Scientist: What surface of the target does the binder cover?

Colleague: The target is a BrnT family toxin from bacteria, and the binder lies across a mostly greasy sheet surface: V37, W47, Y65, V67 and M71. Acidic residues D29, E45 and E70 are interspersed with these, and the loop from D30 to S33 adds exposed backbone. The binder reaches all this with its helices 1 and 3. Structures and binding effects here are all computed, not measured, and may be mistaken.

Scientist: These are the two chains I have.
Target: MLFEWDENKNRINKAKHKVDFVTAATVFDDPHSVSRVENVDYSEERWQTIGYAENTLLLLVVHTYRVDDEMVVRIISARKAVGQERKQYENGSF
Starting binder: SEEERRRRREERFRRMFAKMRKLMRRKLREVSDDDSEDARMMARLLREAEELIEAARREGNYAGYASRIVNAARRFLALYRRILRARAARQ

Predicted structure:
Amino acid sequence: MLFEWDENKNRINKAKHKVDFVTAATVFDDPHSVSRVENVDYSEERWQTIGYAENTLLLLVVHTYRVDDEMVVRIISARKAVGQERKQYENGSF
Amino acid sequence: SEEERRRRREERFRRMFAKMRKLMRRKLREVSDDDSEDARMMARLLREAEELIEAARREGNYAGYASRIVNAARRFLALYRRILRARAARQ
């Protein structure tokens, strides 16, 4: 699994949310993470994934998927999960 | 129209999941001589993903199965990376 992002968006996200995209990528190693596709008016599907980064910080990550020679995640934004999102993680579903 | 948007979304998922299935099959072949529980779980996860993709095709509803399909693939790839790390540690 490979990760990519816009570096300007990474800097803005770190300033705004105190989360960089390197940390956000570790959410995808959480076997209990939950994902759903957003309702879409975009040219490609956006996903929301709730999971623990580095076993310590529960995040909501907005991203896309594509498949080439590898499964590729493009990270768009990431922030700390709020109470409702924590419940969704604990229930295993959105 | 909404119908056209829905049809285009379904086609994007179909293409993505076809590529994902091919990727998973290739990765499983790379570890086909591995007798570990991780390799056996990879085979189970591939079968689960294929069953979900077929159900999506049959029902014309890839979007409804997408999260489950992707979750199986993510778990599969995590086990694949674990096997590779274990092989590297033995060298």
């Amino acid at each position: 699994m490979l990760f990519e992002w816009d570096e300007n968006k990474n800097r803005i996200n770190k300033a705004k949310h105190k989360v960089d995209f390197v940390t956000a990528a570790t959410v995808f190693d959480d076997p209990h993470s939950v994902s759903r596709v957003e309702n879409v008016d975009y040219s490609e599907e956006r996903w929301q994934t709730i999971g623990y980064a580095e076993n310590t910080l529960l995040l909501l990550v907005v991203h896309t998927y594509r498949v080439d020679d590898e499964m590729v995640v493009r990270i768009i934004s990431a922030r700390k999960a709020v109470g409702q999102e924590r419940k969704q993680y604990e229930n295993g579903s959105f | 129209s909404e119908e056209e948007r829905r049809r285009r979304r379904e086609e994007r998922f179909r293409r993505m999941f076809a590529k994902m299935r091919k990727l998973m099959r290739r990765k499983l072949r790379e570890v086909s001589d591995d007798d570990s529980e991780d390799a056996r779980m990879m085979a189970r996860l591939l079968r689960e993903a294929e069953e979900l993709i077929e159900a999506a095709r049959r029902e014309g509803n890839y979007a409804g199965y997408a999260s489950r399909i992707v979750n199986a693939a993510r778990r599969f790839l995590a086990l694949y990376r674990r096997i590779l790390r274990a092989r590297a540690a033995r060298q």
The start is the first running best, and a mutant replaces it only if it ranks higher. The first mutant carries two helix 1 substitutions, F13H and M16R. Would it outcompete the running best?

Colleague: Yes, plausibly it would, so the predictions carry both forward. F13 packs against target V37 and E45, while H13 only grazes E45. M16 packs on Y65; R16 keeps that contact and adds a salt bridge to E45. My inference is that a positive charge suits this acidic spot, but the two changes come together, so neither can take sole credit.

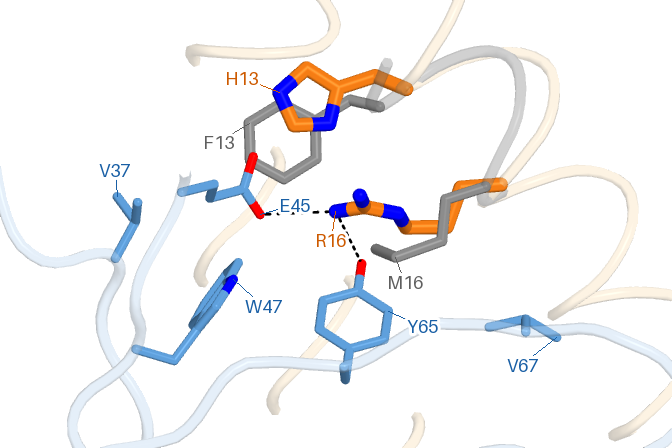
Binder substitutions F13H and M16R near target residues V37, E45, W47, Y65 and V67, with old side chains gray, new ones orange and the target blue. These views use one predicted model apiece and draw its polar contacts as dashes; the text counts only contacts that most of the models share.

Scientist: Next is S67D, on helix 3. Would it impair recognition of the target?

Colleague: Not according to the prediction; recognition stays steady, and S67 remains. Its side chain hydrogen-bonds to the backbone of target V37. D67 keeps that bond and also packs on R36, an oppositely charged neighbor. Meanwhile, binder R74 loses its contact with M71. The gain and the loss may offset each other.

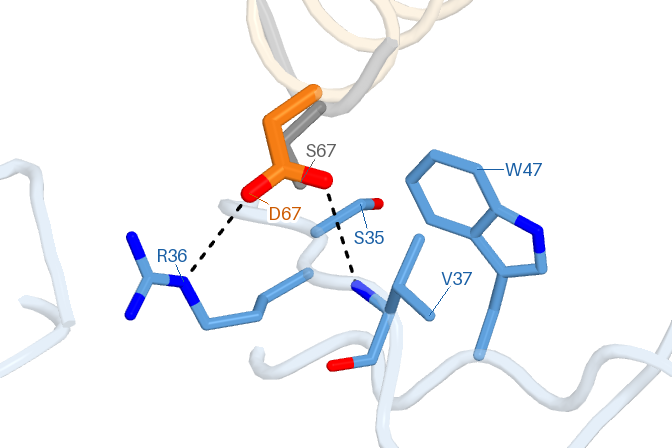
Binder substitution S67D near target residues S35, R36, V37 and W47.

Scientist: Farther along helix 3, A78G removes a single methyl group. How should that mutant rank against the running best?

Colleague: Below it, by prediction, so A78 stays. A78 packs on target D29 and P31, and G78 holds no steady contact with the target. The likely reason is that lost methyl, though glycine also tends to loosen a helix. Contacts elsewhere fade too: R26 with E70, and L79 with P31.

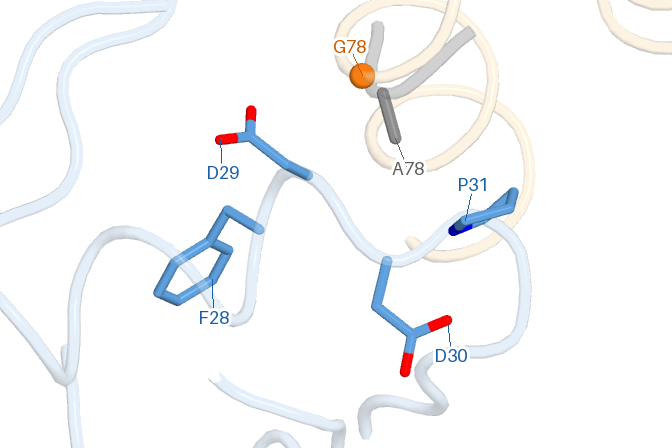
Binder substitution A78G near target residues F28, D29, D30 and P31.

Scientist: Does binding survive R9K, near the start of helix 1?

Colleague: Yes, it is predicted to survive intact, with no gain, so R9 is kept. Neither R9 nor K9 makes a steady contact with the target in these models. The substitution also preserves the positive charge, so a flat result is unsurprising.

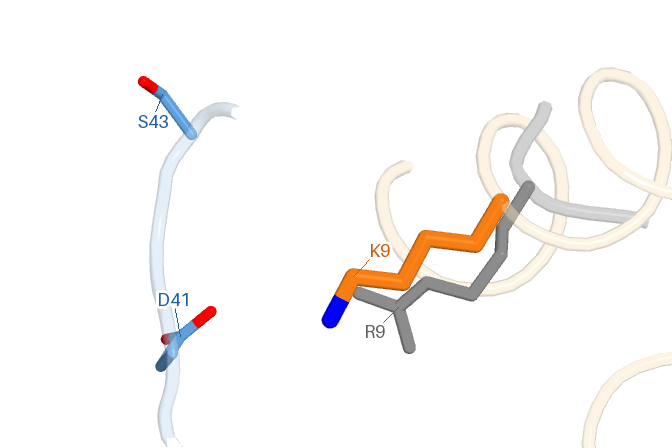
Binder substitution R9K near target residues D41 and S43.

Scientist: Now a pair, R12Y on helix 1 and A78S on helix 3. Tighter or looser?

Colleague: Looser, by prediction, and neither is adopted. R12 has no steady contact in the running best, whereas Y12 packs on E45. S78 keeps P31 and gains a hydrogen bond to the backbone of F28, but loses the packing on D29. Contacts appear as well as vanish, so they don't explain the drop, and the pair can't be separated.

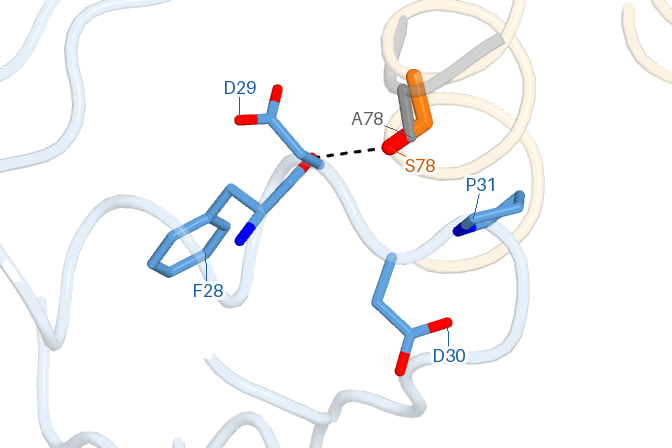
Binder substitution A78S near target residues F28, D29, D30 and P31.

Scientist: Suppose the binder takes on K27F, on helix 1. How would binding shift?

Colleague: It would likely weaken, so K27 stays. K27 forms a salt bridge with target E70, while F27 only brushes it. An uncharged, greasy ring is probably a poor partner for an acid. R26 also loses its salt bridge with E70, and R74 its contact with M71.

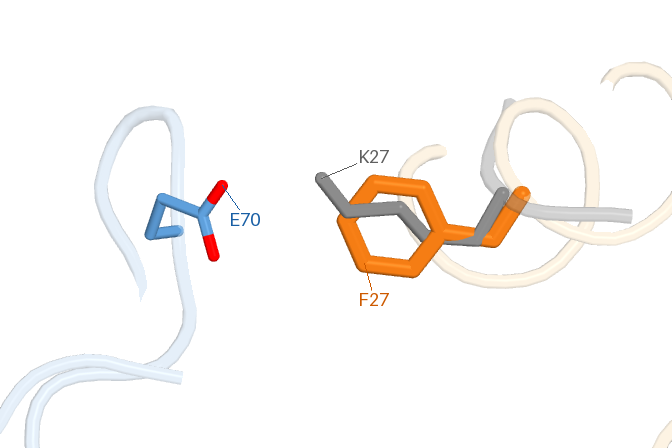
Binder substitution K27F near target residue E70.

Scientist: Back on helix 3, would an N71T mutant outcompete the running best?

Colleague: Plausibly yes, and the predictions carry T71 forward. N71 hydrogen-bonds to the backbone of target S35, and T71 does the same. What changes is next door: R75 now packs on P31 and hydrogen-bonds to the backbone of H32. Those additions may help, but the contact at position 71 itself doesn't explain the gain.

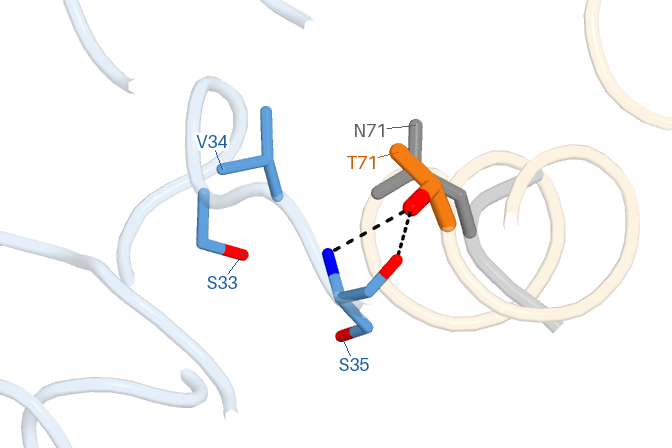
Binder substitution N71T near target residues S33, V34 and S35.

Scientist: Then R74F and A78I together, both on helix 3. Is recognition impaired?

Colleague: No, it is predicted to hold steady, so R74 and A78 both stay. R74 packs on F28 and M71 and hydrogen-bonds to S33. F74 gives up that bond but packs on F28, S35, H63, M71 and V73. I78 touches F28 and D30 as well as A78's partners, D29 and P31. Elsewhere M20 loses V67 and L79 loses P31, which may cancel the added packing.

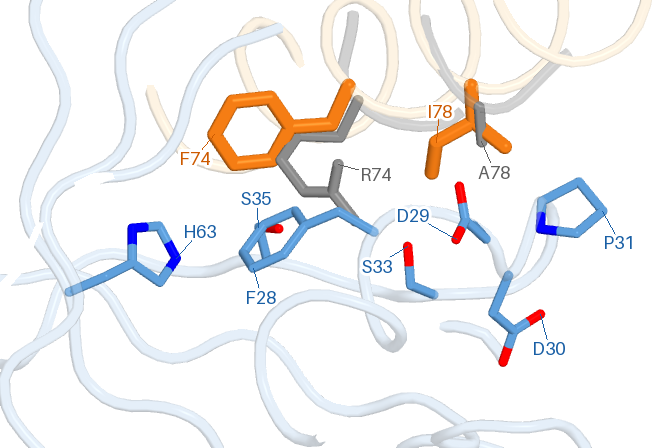
Binder substitutions R74F and A78I near target residues F28, D29, D30, P31, S33, S35 and H63.

Scientist: Where would you rank a mutant with A66L and R85H, again on helix 3?

Colleague: Far below the running best, by prediction; neither is kept. A66 packs on target W47, and L66 adds V37. R85 has a salt bridge with D29, and H85 has no steady contact at all. Losing that charge pairing may contribute, but the bulkier residue at 66 could also be at fault.

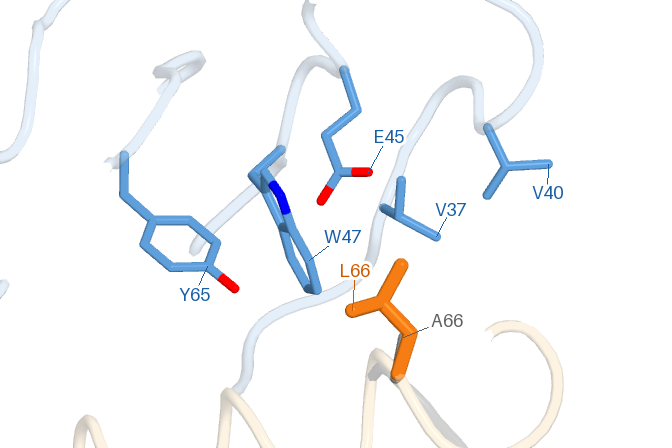
Binder substitution A66L near target residues V37, V40, E45, W47 and Y65.

Scientist: Does binding survive L77I combined with A78Y?

Colleague: No, it is predicted to weaken badly, and both are dropped. I77 still packs on M1 and M71, and Y78 still packs on D29 and P31. The losses lie elsewhere: S67 and T71 lose their hydrogen bonds to the backbone of V37 and S35, and R75 leaves P31. Tyrosine is much larger than alanine, so crowding is a plausible cause, though the pair leaves that open.

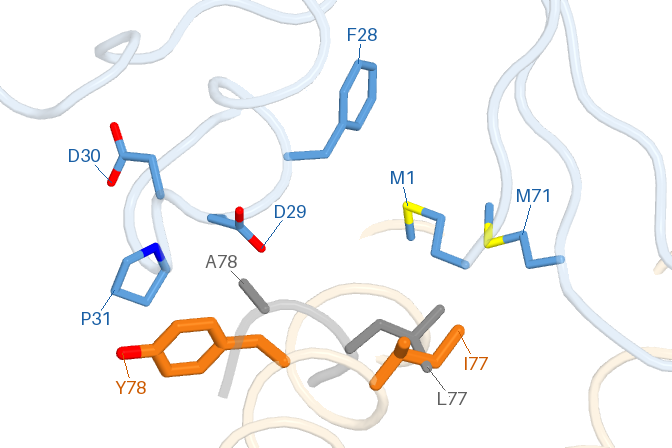
Binder substitutions L77I and A78Y near target residues M1, F28, D29, D30, P31 and M71.

Scientist: R5E reverses a charge near the beginning of helix 1. Tighter or looser?

Colleague: Neither, really, on the predictions, so R5 remains. R5 has only a faint contact with target D41, and E5 packs on Y42 instead. With so little contact to lose, even a reversed charge seems to matter little here.

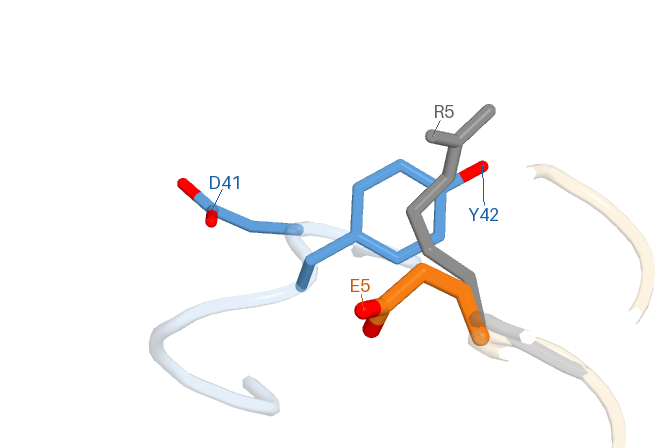
Binder substitution R5E near target residues D41 and Y42.

Scientist: And if the binder took on V70L and T71L, side by side on helix 3?

Colleague: Binding would probably weaken, and by a lot; V70 and T71 stay. L70 keeps V70's packing on W47 and Y65 and adds M71. L71, however, lacks a hydroxyl, so the hydrogen bond to the backbone of S35 goes, leaving a faint touch on S33. That loss is a reasonable suspect, but the two substitutions aren't tested apart.

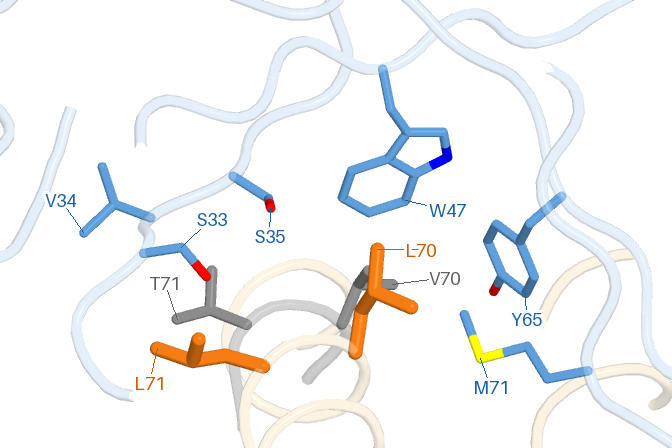
Binder substitutions V70L and T71L near target residues S33, V34, S35, W47, Y65 and M71.

Scientist: Would a mutant with R16K on helix 1 and R75T on helix 3 outcompete the running best?

Colleague: Plausibly not; the predictions have them evenly matched, so both arginines stay. K16 still packs on Y65 but swaps the E45 salt bridge for a hydrogen bond to the backbone of Y65. T75 still packs on P31, and hydrogen-bonds to its backbone rather than to those of H32 and S33. Replacement contacts may balance the lost ones.

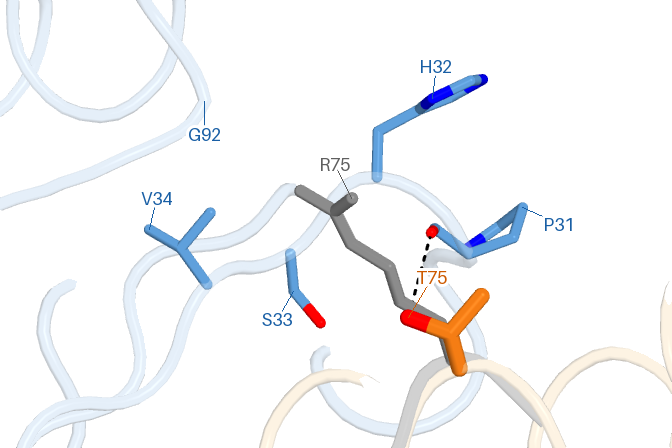
Binder substitution R75T near target residues P31, H32, S33, V34 and G92.

Scientist: What about R74F alone, with A78 left in place? Would it impair recognition?

Colleague: No, recognition is predicted to improve, and F74 is carried forward. R74 packs on F28 and M71 and hydrogen-bonds to S33. F74 drops that bond and packs on M1, F28, H63, M71 and V73. An aromatic ring probably suits this largely greasy patch better than a charge does. Since adding A78I to the same substitution gave no gain, isoleucine at 78 appears to cancel the benefit.

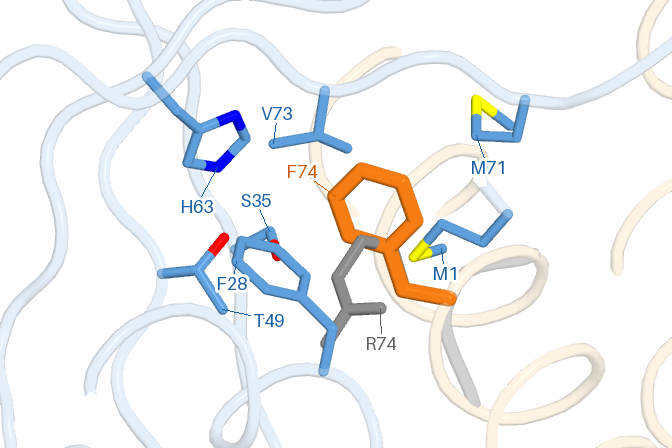
Binder substitution R74F near target residues M1, F28, S35, T49, H63, M71 and V73.

Scientist: How does a mutant with R26K on helix 1 and R81E on helix 3 rank?

Colleague: Level with the running best, by prediction, so neither is adopted. R26 hydrogen-bonds to the backbone of D69, and K26 has no steady contact. R81 has a salt bridge with D29, while E81, now the same charge as D29, only skims it and M1. I would expect a cost from that; the contacts don't explain why none appears.

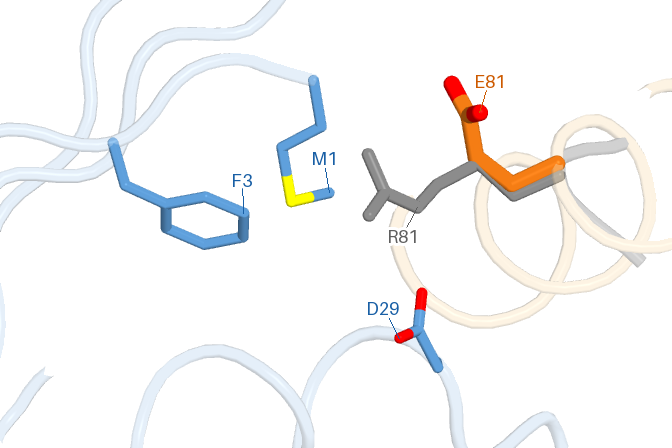
Binder substitution R81E near target residues M1, F3 and D29.

Scientist: Does binding survive L23I with K27Y, both on helix 1?

Colleague: Yes, predicted intact but no better, so L23 and K27 stay. L23 packs on E70 and M71, and I23 keeps only E70. K27's salt bridge with E70 becomes a glancing touch from Y27. Tyrosine is more polar than the phenylalanine that did worse here, which may make it easier to tolerate, but L23I changes alongside it.

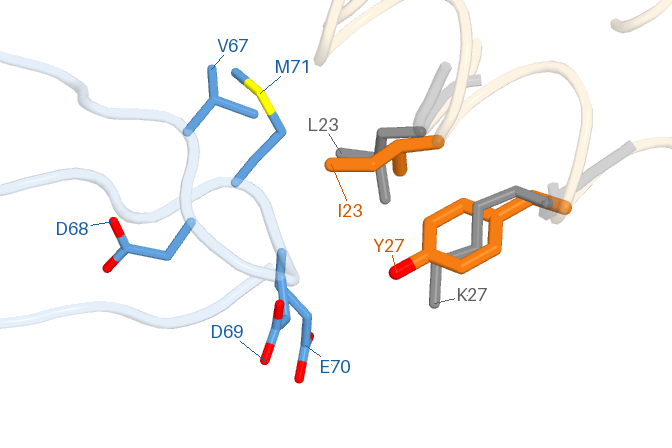
Binder substitutions L23I and K27Y near target residues V67, D68, D69, E70 and M71.

Scientist: So which design comes out on top?

Colleague: The one with F13H, M16R, N71T and R74F, predicted to bind far better than the start.
Final binder: SEEERRRRREERHRRRFAKMRKLMRRKLREVSDDDSEDARMMARLLREAEELIEAARREGNYAGYASRIVTAAFRFLALYRRILRARAARQ

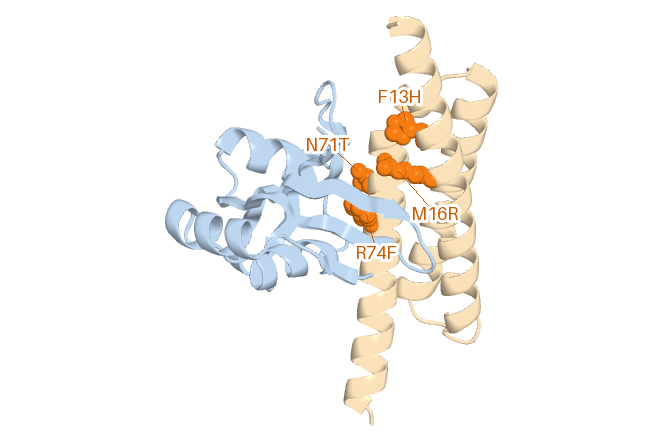
The whole final complex, with the target pale blue, the binder pale orange, and the side chains that differ from the start as orange spheres.

Scientist: What does this target want from a binder, then?

Colleague: The predictions favor a greasy helix 3 face with polar contacts around it. Position 74 wants a large aromatic side chain against M1, F28, H63, M71 and V73. Position 71 favors threonine, whose hydrogen bond reaches the backbone of S35; leucine there, paired with V70L, fares far worse. Position 78 wants alanine. Glycine is worse, isoleucine appears to erase F74's gain, and serine and tyrosine both sit in losing pairs.

On helix 1, position 16 favors a long, basic side chain that can pack on Y65 and reach E45; lysine holds level there, alongside R75T. H13 arrives with R16, so its own value is unknown. At 27, lysine can pair with E70, and phenylalanine is best avoided; tyrosine passes only alongside L23I.

The predictions also warn against combining A66L with R85H, without showing which does the harm. Positions 5, 9 and 67 tolerate the substitutions tried, so they look less promising for gains.